# Nanobody swaps against a Leptospira Death-on-curing protein

The target is a Death-on-curing family protein from Leptospira: MLDETIFLSIEDVILIHKNQIELYGGAAEIRDHGLLESAINQPMTTFDSVYLHTSLFDKAAAYLYYLCKNHPFLDGNKRVALASSLVFLDINGYDIIDPNEILYNFVIGVAEGKFKLEEIKTTLESLAKLNL

Starting nanobody, numbered sequentially rather than by an antibody scheme: EVQLVESGGGLVQPGGSLRLSCAASGFTRGRGVRGWFRQAPGQEREFVAWIISSIDMTYYSDSAKGRFTISRDNAKNTVYLQMNSLKPEDTGVYFCAKTPGLRAFLYGPPSWGQGTQVTVSS

A model of the two together, with the target as the first chain:
Amino acid sequence: MLDETIFLSIEDVILIHKNQIELYGGAAEIRDHGLLESAINQPMTTFDSVYLHTSLFDKAAAYLYYLCKNHPFLDGNKRVALASSLVFLDINGYDIIDPNEILYNFVIGVAEGKFKLEEIKTTLESLAKLNL
Amino acid sequence: EVQLVESGGGLVQPGGSLRLSCAASGFTRGRGVRGWFRQAPGQEREFVAWIISSIDMTYYSDSAKGRFTISRDNAKNTVYLQMNSLKPEDTGVYFCAKTPGLRAFLYGPPSWGQGTQVTVSS
Repeated sequence: MLDETIFLSIEDVILIHKNQIELYGGAAEIRDHGLLESAINQPMTTFDSVYLHTSLFDKAAAYLYYLCKNHPFLDGNKRVALASSLVFLDINGYDIIDPNEILYNFVIGVAEGKFKLEEIKTTLESLAKLNL
Repeated sequence: EVQLVESGGGLVQPGGSLRLSCAASGFTRGRGVRGWFRQAPGQEREFVAWIISSIDMTYYSDSAKGRFTISRDNAKNTVYLQMNSLKPEDTGVYFCAKTPGLRAFLYGPPSWGQGTQVTVSS
């Protein structure tokens, strides 16, 4: 049941966060390391050897949702949540194409609790293009 | 199997510029992380720069920051390294690489190009 999915490690997400802080400002500090670990482990969580988040887009949505929800950094949680989700999709074969720039406001809504995981999945999937 | 072909190397005077290109072909699953490493004689390959095109994330070594710019043209499946203000210590063979994840070797070895020589000399 487990497959060839390439997941992000906690170190990968910290690197992405550092990059986002360098570009757009803010504190680079981790606020809560346990909450960071918890968020990063969600996409690879299994029950009876079956992924809880079954498709690639379910897993990408989990990165976005749980990094926003858990708020593990002092600053840049929305930025790293979106960036991590997009990097995960990219390394697994999908570009996200957002010509109407909807993702900025969408992520604000995710952080405000306006969207369920299924809605995040559907939004990401609607913007996806294979990058083969 | 991905194949990577570098071009654009050459001889340049200190302070000069070169633009390296890395064209990719062959089967790939995902674009991965594309980047540049370099190797001076008798030394190990050292990281220069990499790009994740999906978020325009770039990352540079301390020696490259401010002087080099990594970029991409997805239509040509090509990654570029613009090198400005070149110094003799930039001399070496420049290799492009594709890794399956953000850190080389965690998800297997990188795919490497053949390399292109850059020589900065007066």

All structures and outcomes here are computed rather than measured, with each swap's effect inferred from a predicted complex.

## 1. I55V

The binder's Ile55, in CDR2, rests against the target's Ala83, Leu86 and Val87. What happens when I55V shortens it by one carbon?

Predicted binding is weaker, so the starting nanobody remains the working design. The variant has no reliable placement on the target. Valine may cover this hydrophobic patch too thinly for the rest of the starting interface to compensate.

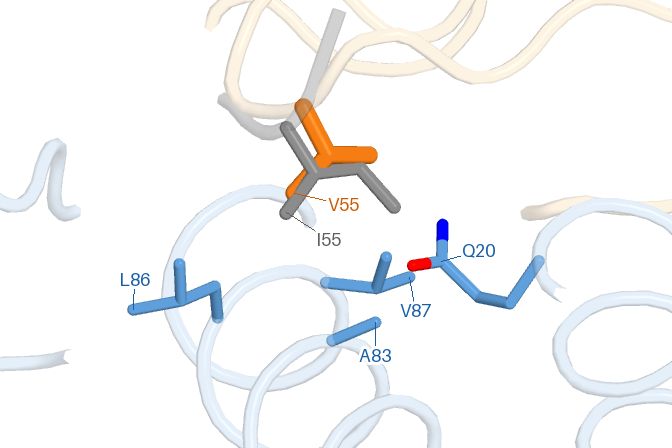
I55V beside target Gln20, Ala83, Leu86 and Val87, with the old side chain gray, the new one orange and target residues blue. Each close-up shows one of several predicted models, with close polar atoms joined by dashes; the discussion ignores those that don't recur across predictions.

## 2. R31Y, I52V and P100G

Binder Arg31 forms a salt bridge with target Asp95 and touches Asn131. Binder Ile52 meets target Val87, while Pro100 grazes target Ile6 and Ile91. How do R31Y, I52V and P100G fare together?

The set is predicted to be deleterious and is dropped. The nanobody shifts, Tyr31 finds no lasting partner, Val52 lies against target Asp90, and Gly100 stays peripheral. Losing the salt bridge is a plausible cause, although the swaps cannot be judged separately.

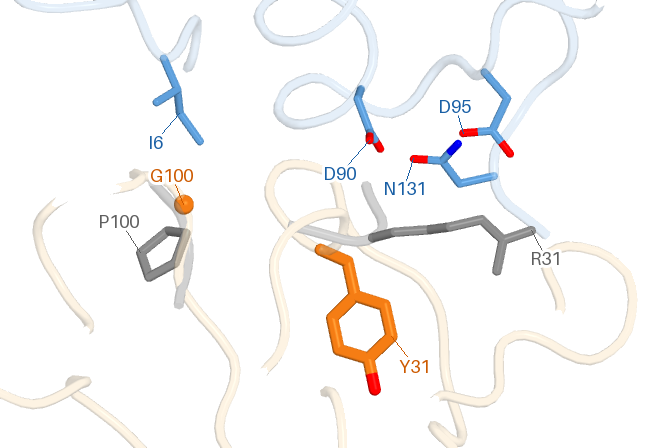
R31Y and P100G with target Ile6, Asp90, Asp95 and Asn131.

## 3. S53W

Ser53 in the binder's CDR2 only brushes target Asp90. What does the much larger side chain of S53W do?

It is predicted to diminish binding, and serine stays. No dependable bound arrangement emerges, perhaps because the indole ring crowds the loop where it approaches the target.

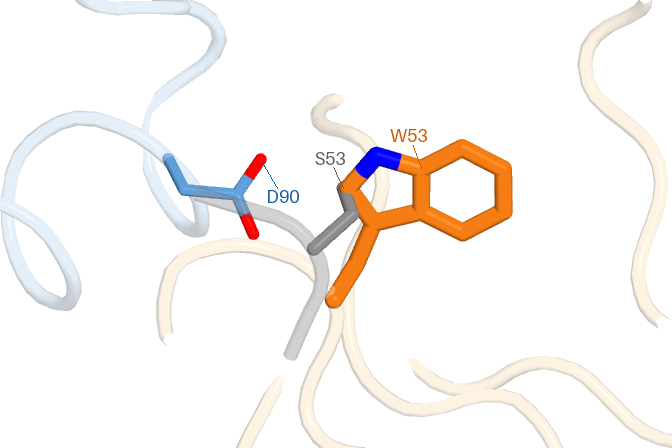
S53W near target Asp90.

## 4. I55V, G101T and L102P

Binder Ile55 covers target Ala83, Leu86 and Val87. In CDR3, Gly101 has no consistent partner and Leu102 touches target Asp12 and Ile16. What follows from combining I55V, G101T and L102P?

Predicted binding is stronger, and this becomes the working design. Val55 retains only target Leu86, Thr101 skims target Ile6, Asp12 and Ile91, and Pro102 sits against target Asp12 and Leu15.

Nearby, the backbone of binder Arg103 gains a hydrogen bond to target Asp12. Binder Leu106 reaches target Leu15 as Met57 leaves it, and binder Tyr107 meets target Glu11. Proline restricts the backbone and threonine is less flexible than glycine, so the pair may shape CDR3 to fit this helix.

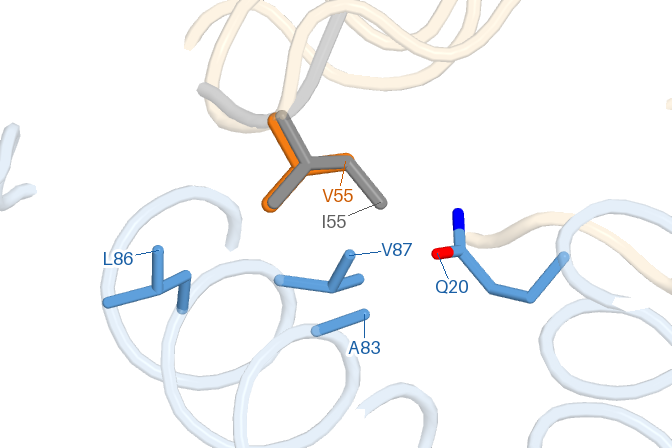
I55V with target Gln20, Ala83, Leu86 and Val87.

## 5. G108A

The binder's Gly108, in CDR3, has no sustained contact with the target. Does the methyl group added by G108A matter?

The swap is predicted to be neutral and is not kept. Ala108 likewise finds no partner. A hydrogen bond from binder Arg29 to the backbone of target Glu4 disappears, suggesting that this bond is dispensable.

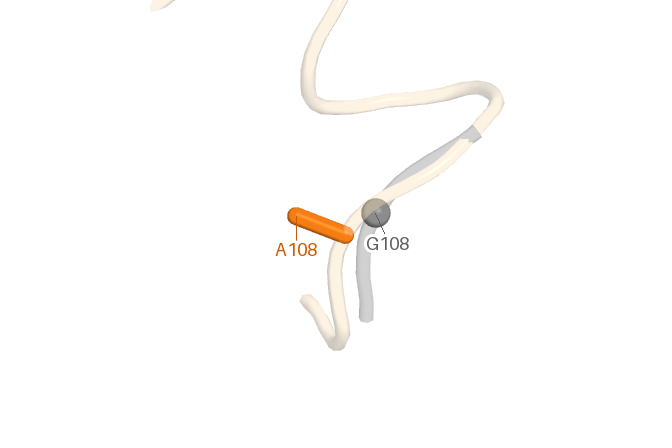
G108A, with no target residue close enough to draw.

## 6. R29I, W50N and P100V

Arg29 in the binder's CDR1 hydrogen-bonds to the target's Asn92 and Glu4 backbone. Binder Trp50 and Pro100 lightly touch target Asn19 and Ile91, respectively. What is the effect of R29I, W50N and P100V?

Predicted binding is far weaker, and none is kept. The complex is too uncertain to assign contacts. Isoleucine cannot make arginine's side-chain hydrogen bonds, and replacing the tryptophan and proline may disturb the loops' support, but any of the three could be responsible.

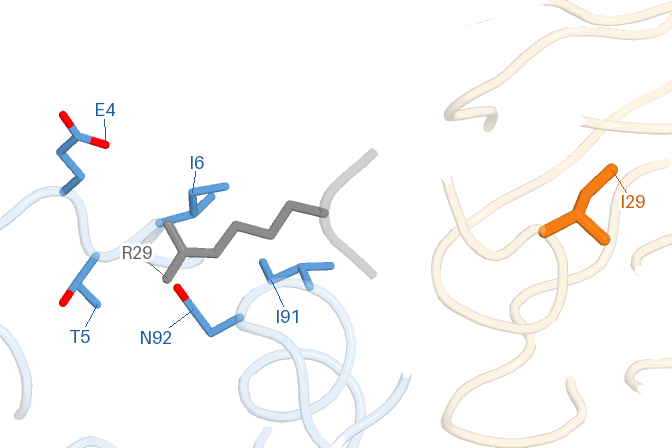
R29I laid onto the working design's pose, near target Glu4, Ile6, Ile91 and Asn92.

## 7. R103F

Binder Arg103 lies along target Ser9, Glu11 and Asp12, hydrogen-bonding to Ser9 and, through its backbone, to Asp12. What happens when R103F trades its charge for an aromatic ring?

Predicted binding is about the same, so the working design keeps arginine. Phe103 contacts target Glu11, Asp12 and Leu15 and preserves the backbone bond. Binder Thr101 gains a hydrogen bond to target Asp12, while binder Tyr107 leaves target Glu11. Despite the acidic neighbors, a positive charge seems unnecessary here.

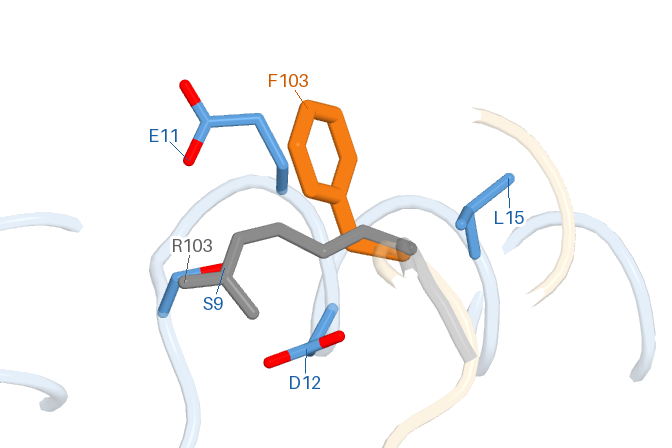
R103F beside target Ser9, Glu11, Asp12 and Leu15.

## 8. P102W

The binder's Pro102 nestles against target Asp12 and Leu15. How does the design respond to P102W?

This swap is predicted to be strongly deleterious, and proline stays. The nanobody no longer settles into a credible position. Tryptophan is probably too bulky this close to the helix, and it also removes proline's restraint on the loop.

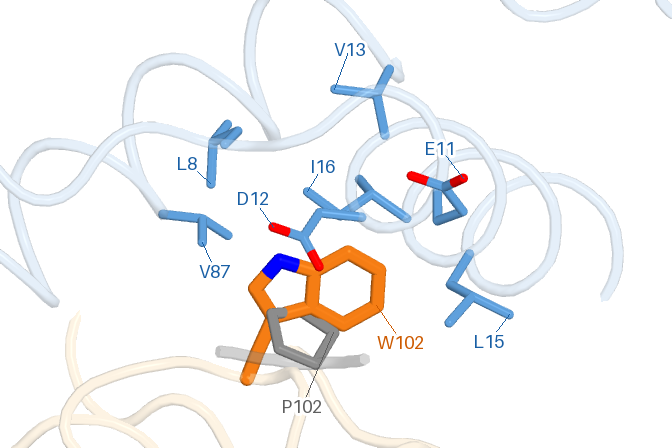
P102W among target residues including Asp12, Leu15, Ile16 and Val87.

## 9. G30H, V55W and P102Y

Binder Gly30 grazes target Asp90 and Asn131, Val55 touches target Leu86, and Pro102 meets target Asp12 and Leu15. What comes of enlarging all three with G30H, V55W and P102Y?

The swaps are predicted to diminish binding sharply and are discarded. There is no trustworthy complex to inspect. A large ring at binder position 102 echoes design 8, though crowding at 30 or 55 could contribute.

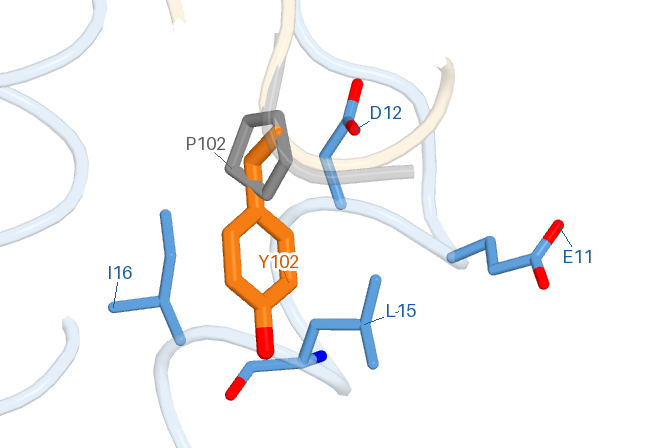
P102Y laid onto the working design's pose, with target Glu11, Asp12, Leu15 and Ile16.

## 10. Y107T

Tyr107 in the binder's CDR3 leans on target Glu11. What does removing its ring with Y107T do?

Predicted binding is essentially unchanged, as is the working design. Thr107 makes no persistent target contact, which suggests that the tyrosine's packing adds little.

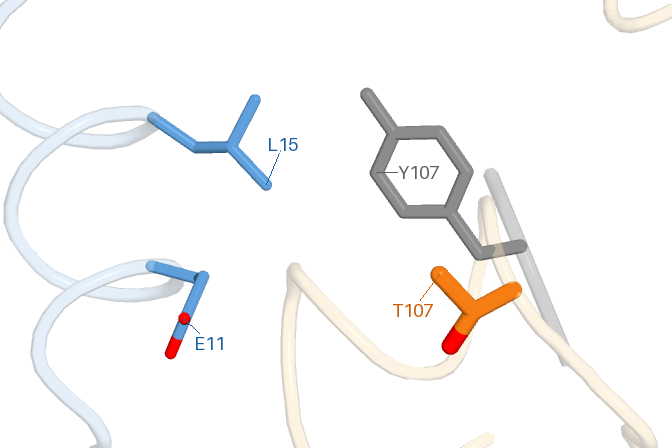
Y107T with target Glu11 and Leu15.

## 11. V55I

Binder Val55 touches target Leu86. What happens when V55I restores the original residue?

The reversal is predicted to be neutral, so valine stays. Ile55 again covers target Ala83, Leu86 and Val87, while binder Arg29 loses its bond to target Glu4.

The extra carbon mattered in design 1, so its value apparently depends on the rest of the interface. This comparison also points to G101T and L102P, as a pair, as the source of design 4's gain.

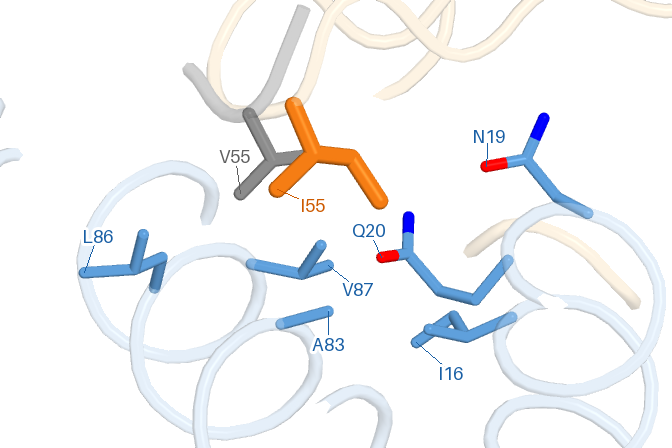
V55I among target residues including Ala83, Leu86 and Val87.

## 12. G32Q, T58Q and L106I

The backbones of binder Gly32 and Thr58 hydrogen-bond to target Asp90 and Asn19, respectively, and binder Leu106 touches target Leu15. Where do G32Q, T58Q and L106I lead?

Predicted binding holds about level, and the swaps are not adopted. Gln32 loses its target contact, but Gln58 keeps its bond, as a backbone interaction can when the side chain changes. Ile106 still supplies hydrophobic contact with target Leu15. Binder Arg103 trades its bond to target Ser9 for one to the target's Phe7 backbone and leaves Glu11.

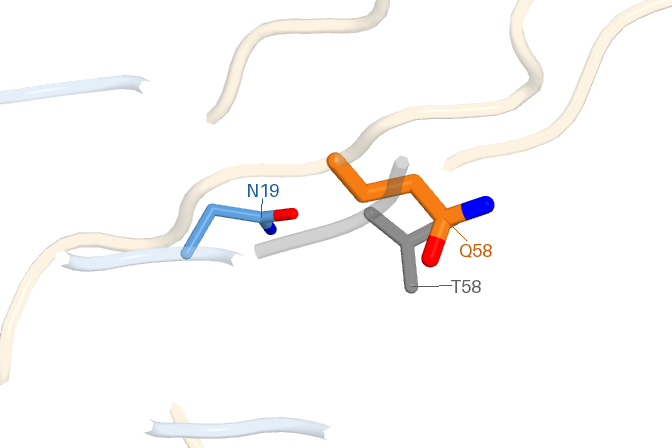
T58Q beside target Asn19.

## 13. R29G, P102A and L106F

Binder Arg29 bonds to target Glu4 and Asn92, Pro102 contacts target Asp12 and Leu15, and Leu106 shares that Leu15. How does a design with R29G, P102A and L106F compare?

Its predicted binding is much weaker, so the working design stands. No convincing pose is found. Alanine is small, so if position 102 is responsible, lost rigidity or packing is likelier than crowding. The other two swaps may also play a part.

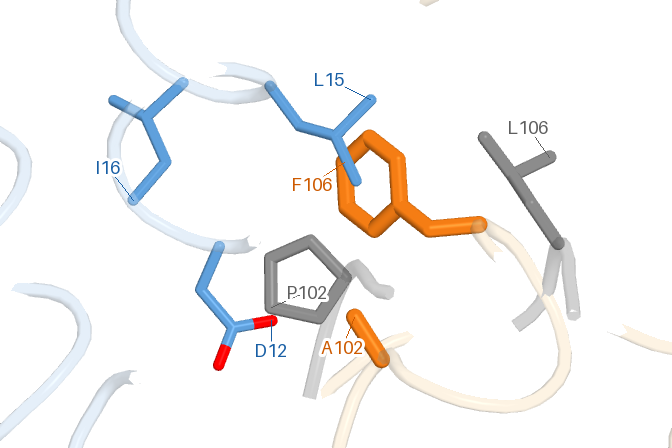
P102A and L106F laid onto the working design's pose, near target Asp12, Leu15 and Ile16.

## 14. R31S, M57E and P102D

Binder Arg31 pairs with target Asp95, Met57 lies against target Ile16 and Asn19, and Pro102 against target Asp12 and Leu15. What do R31S, M57E and P102D bring?

Together they are predicted to be severely deleterious and are dropped. The nanobody's placement becomes uncertain. Removing a salt bridge, putting a charge beside hydrophobic target Ile16, and replacing proline with an acid next to target Asp12 are all plausible costs.

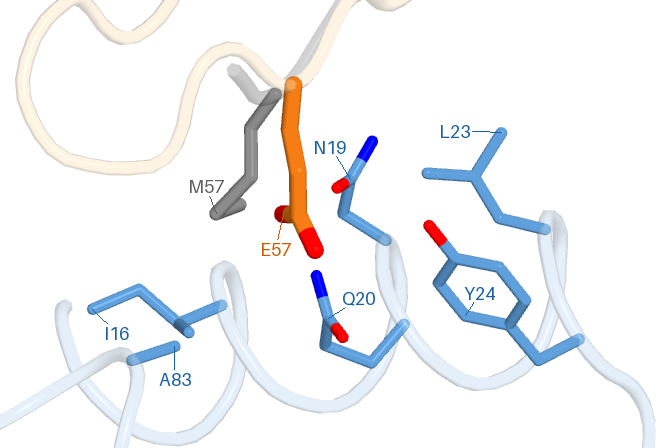
M57E laid onto the working design's pose, with target residues including Ile16, Asn19 and Gln20.

## 15. I52V, R103Y and P110D

Binder Ile52 touches target Val87, Arg103 runs along target Ser9, Glu11 and Asp12, and Pro110 has no regular partner. What results from I52V, R103Y and P110D?

The combination is predicted to boost binding and becomes the working design. Val52 contacts target Val87 and Asp90. Tyr103 lies against target Glu11, Asp12 and Leu15, keeping the backbone bond to Asp12. Binder Arg31 gains a hydrogen bond to the target's Asn131 backbone, and binder Tyr107 leaves target Glu11.

The ring may suit the helix surface, but phenylalanine made similar contacts without a gain, and I52V was part of the unfavorable design 2. No single swap can take the credit.

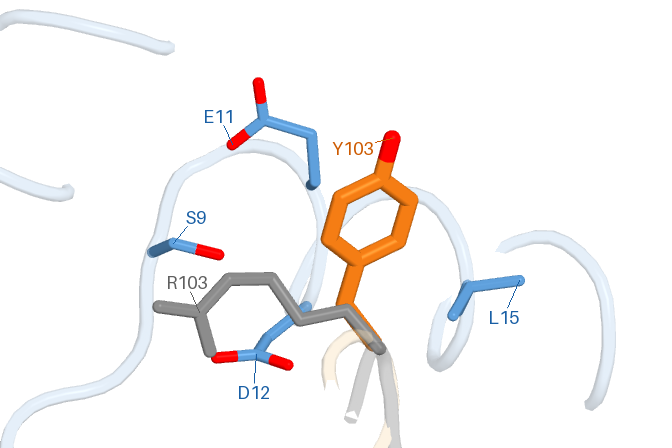
R103Y beside target Ser9, Glu11, Asp12 and Leu15.

## 16. T99G

Thr99, near the start of the binder's CDR3, makes no stable contact with the target. What does deleting its side chain with T99G do?

The swap is predicted to be beneficial and joins the working design. Gly99 has no target partner either, but other contacts appear: binder Met57 meets target Val87, Tyr59 hydrogen-bonds to target Lys18, and Thr101 presses against target Asp12. The effect seems indirect, with glycine perhaps allowing a backbone turn that seats the loops better.

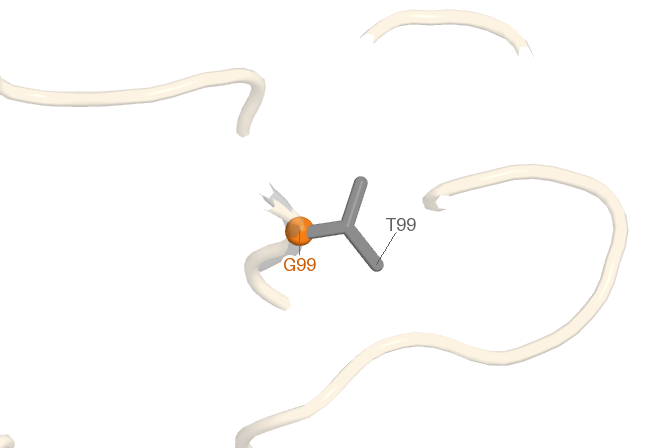
T99G, with no target residue near enough to draw.

## 17. R29H, S54Y and A104L

Binder Arg29 touches target Glu4 and bonds to its backbone. Binder Ser54 hydrogen-bonds to target Asp90 and Asp95, and Ala104 skims target Asp12. How do R29H, S54Y and A104L fare?

Predicted binding is weaker, and the swaps are left out. His29 moves to target Leu132, Tyr54 has no lasting contact, and Leu104 remains marginal. Binder Arg31 loses target Asp95 and Asn131, and Val55 loses target Leu86.

New hydrogen bonds from binder Arg31, Gly32 and Asp56 to target Glu4, Ile91 and Tyr24, respectively, apparently do not compensate. Tyrosine may be too large for serine's place by the two aspartates, though that swap is not tested alone.

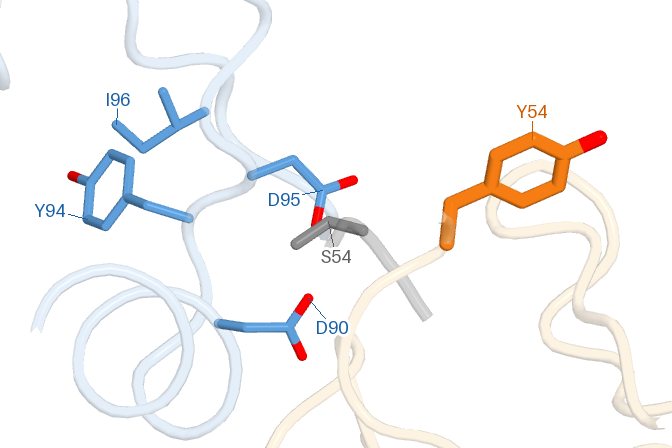
S54Y with target Asp90, Tyr94, Asp95 and Ile96.

## What the predictions favor

Design 16 is the best overall, with far stronger predicted binding than the start and a confidently modelled interface. It carries I52V, I55V, T99G, G101T, L102P, R103Y and P110D.

Its sequence: EVQLVESGGGLVQPGGSLRLSCAASGFTRGRGVRGWFRQAPGQEREFVAWIVSSVDMTYYSDSAKGRFTISRDNAKNTVYLQMNSLKPEDTGVYFCAKGPTPYAFLYGPDSWGQGTQVTVSS

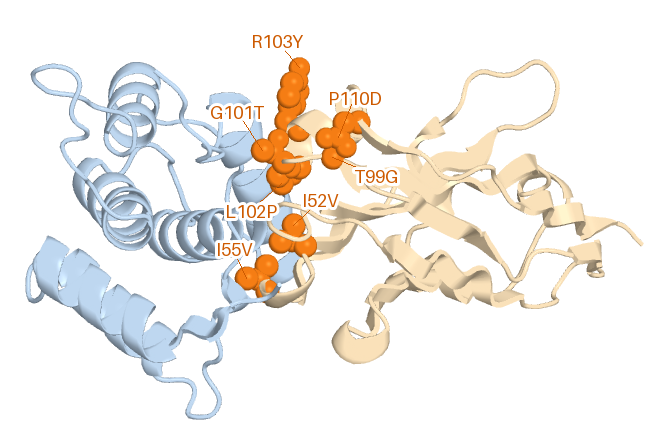
The whole final complex, with the target pale blue, the binder pale orange and side chains that differ from the start as orange spheres.

Along the target helix bearing Asp12 and Leu15, the predictions favor a CDR3 with glycine at 99, threonine at 101 to hydrogen-bond with Asp12, and proline at 102, which finally rests on target Val87. Binder position 103 accepts arginine or an aromatic ring, its backbone bonding to Asp12 either way, and an aliphatic residue at 106 covers Leu15. Farther along, the binder's Tyr59, Thr58 backbone and Lys65 make polar contacts with target Lys18, Asn19 and Glu22, respectively.

Around target Leu86 and Val87, the favored binder has modestly sized hydrophobic residues at 52, 55 and 57. For the target's acidic Asp90 and Asp95, it supplies a small hydrogen-bond donor at 54 and a positive charge at 31. Binder positions 107 and 108 appear more forgiving.

The predictions argue against tryptophan at 53 and, most consistently, against replacing Pro102, although only P102W tests that alone. On the less certain evidence of combined swaps, they also disfavor removing Arg31, adding large rings at 54 or 55, and placing an acid at 57.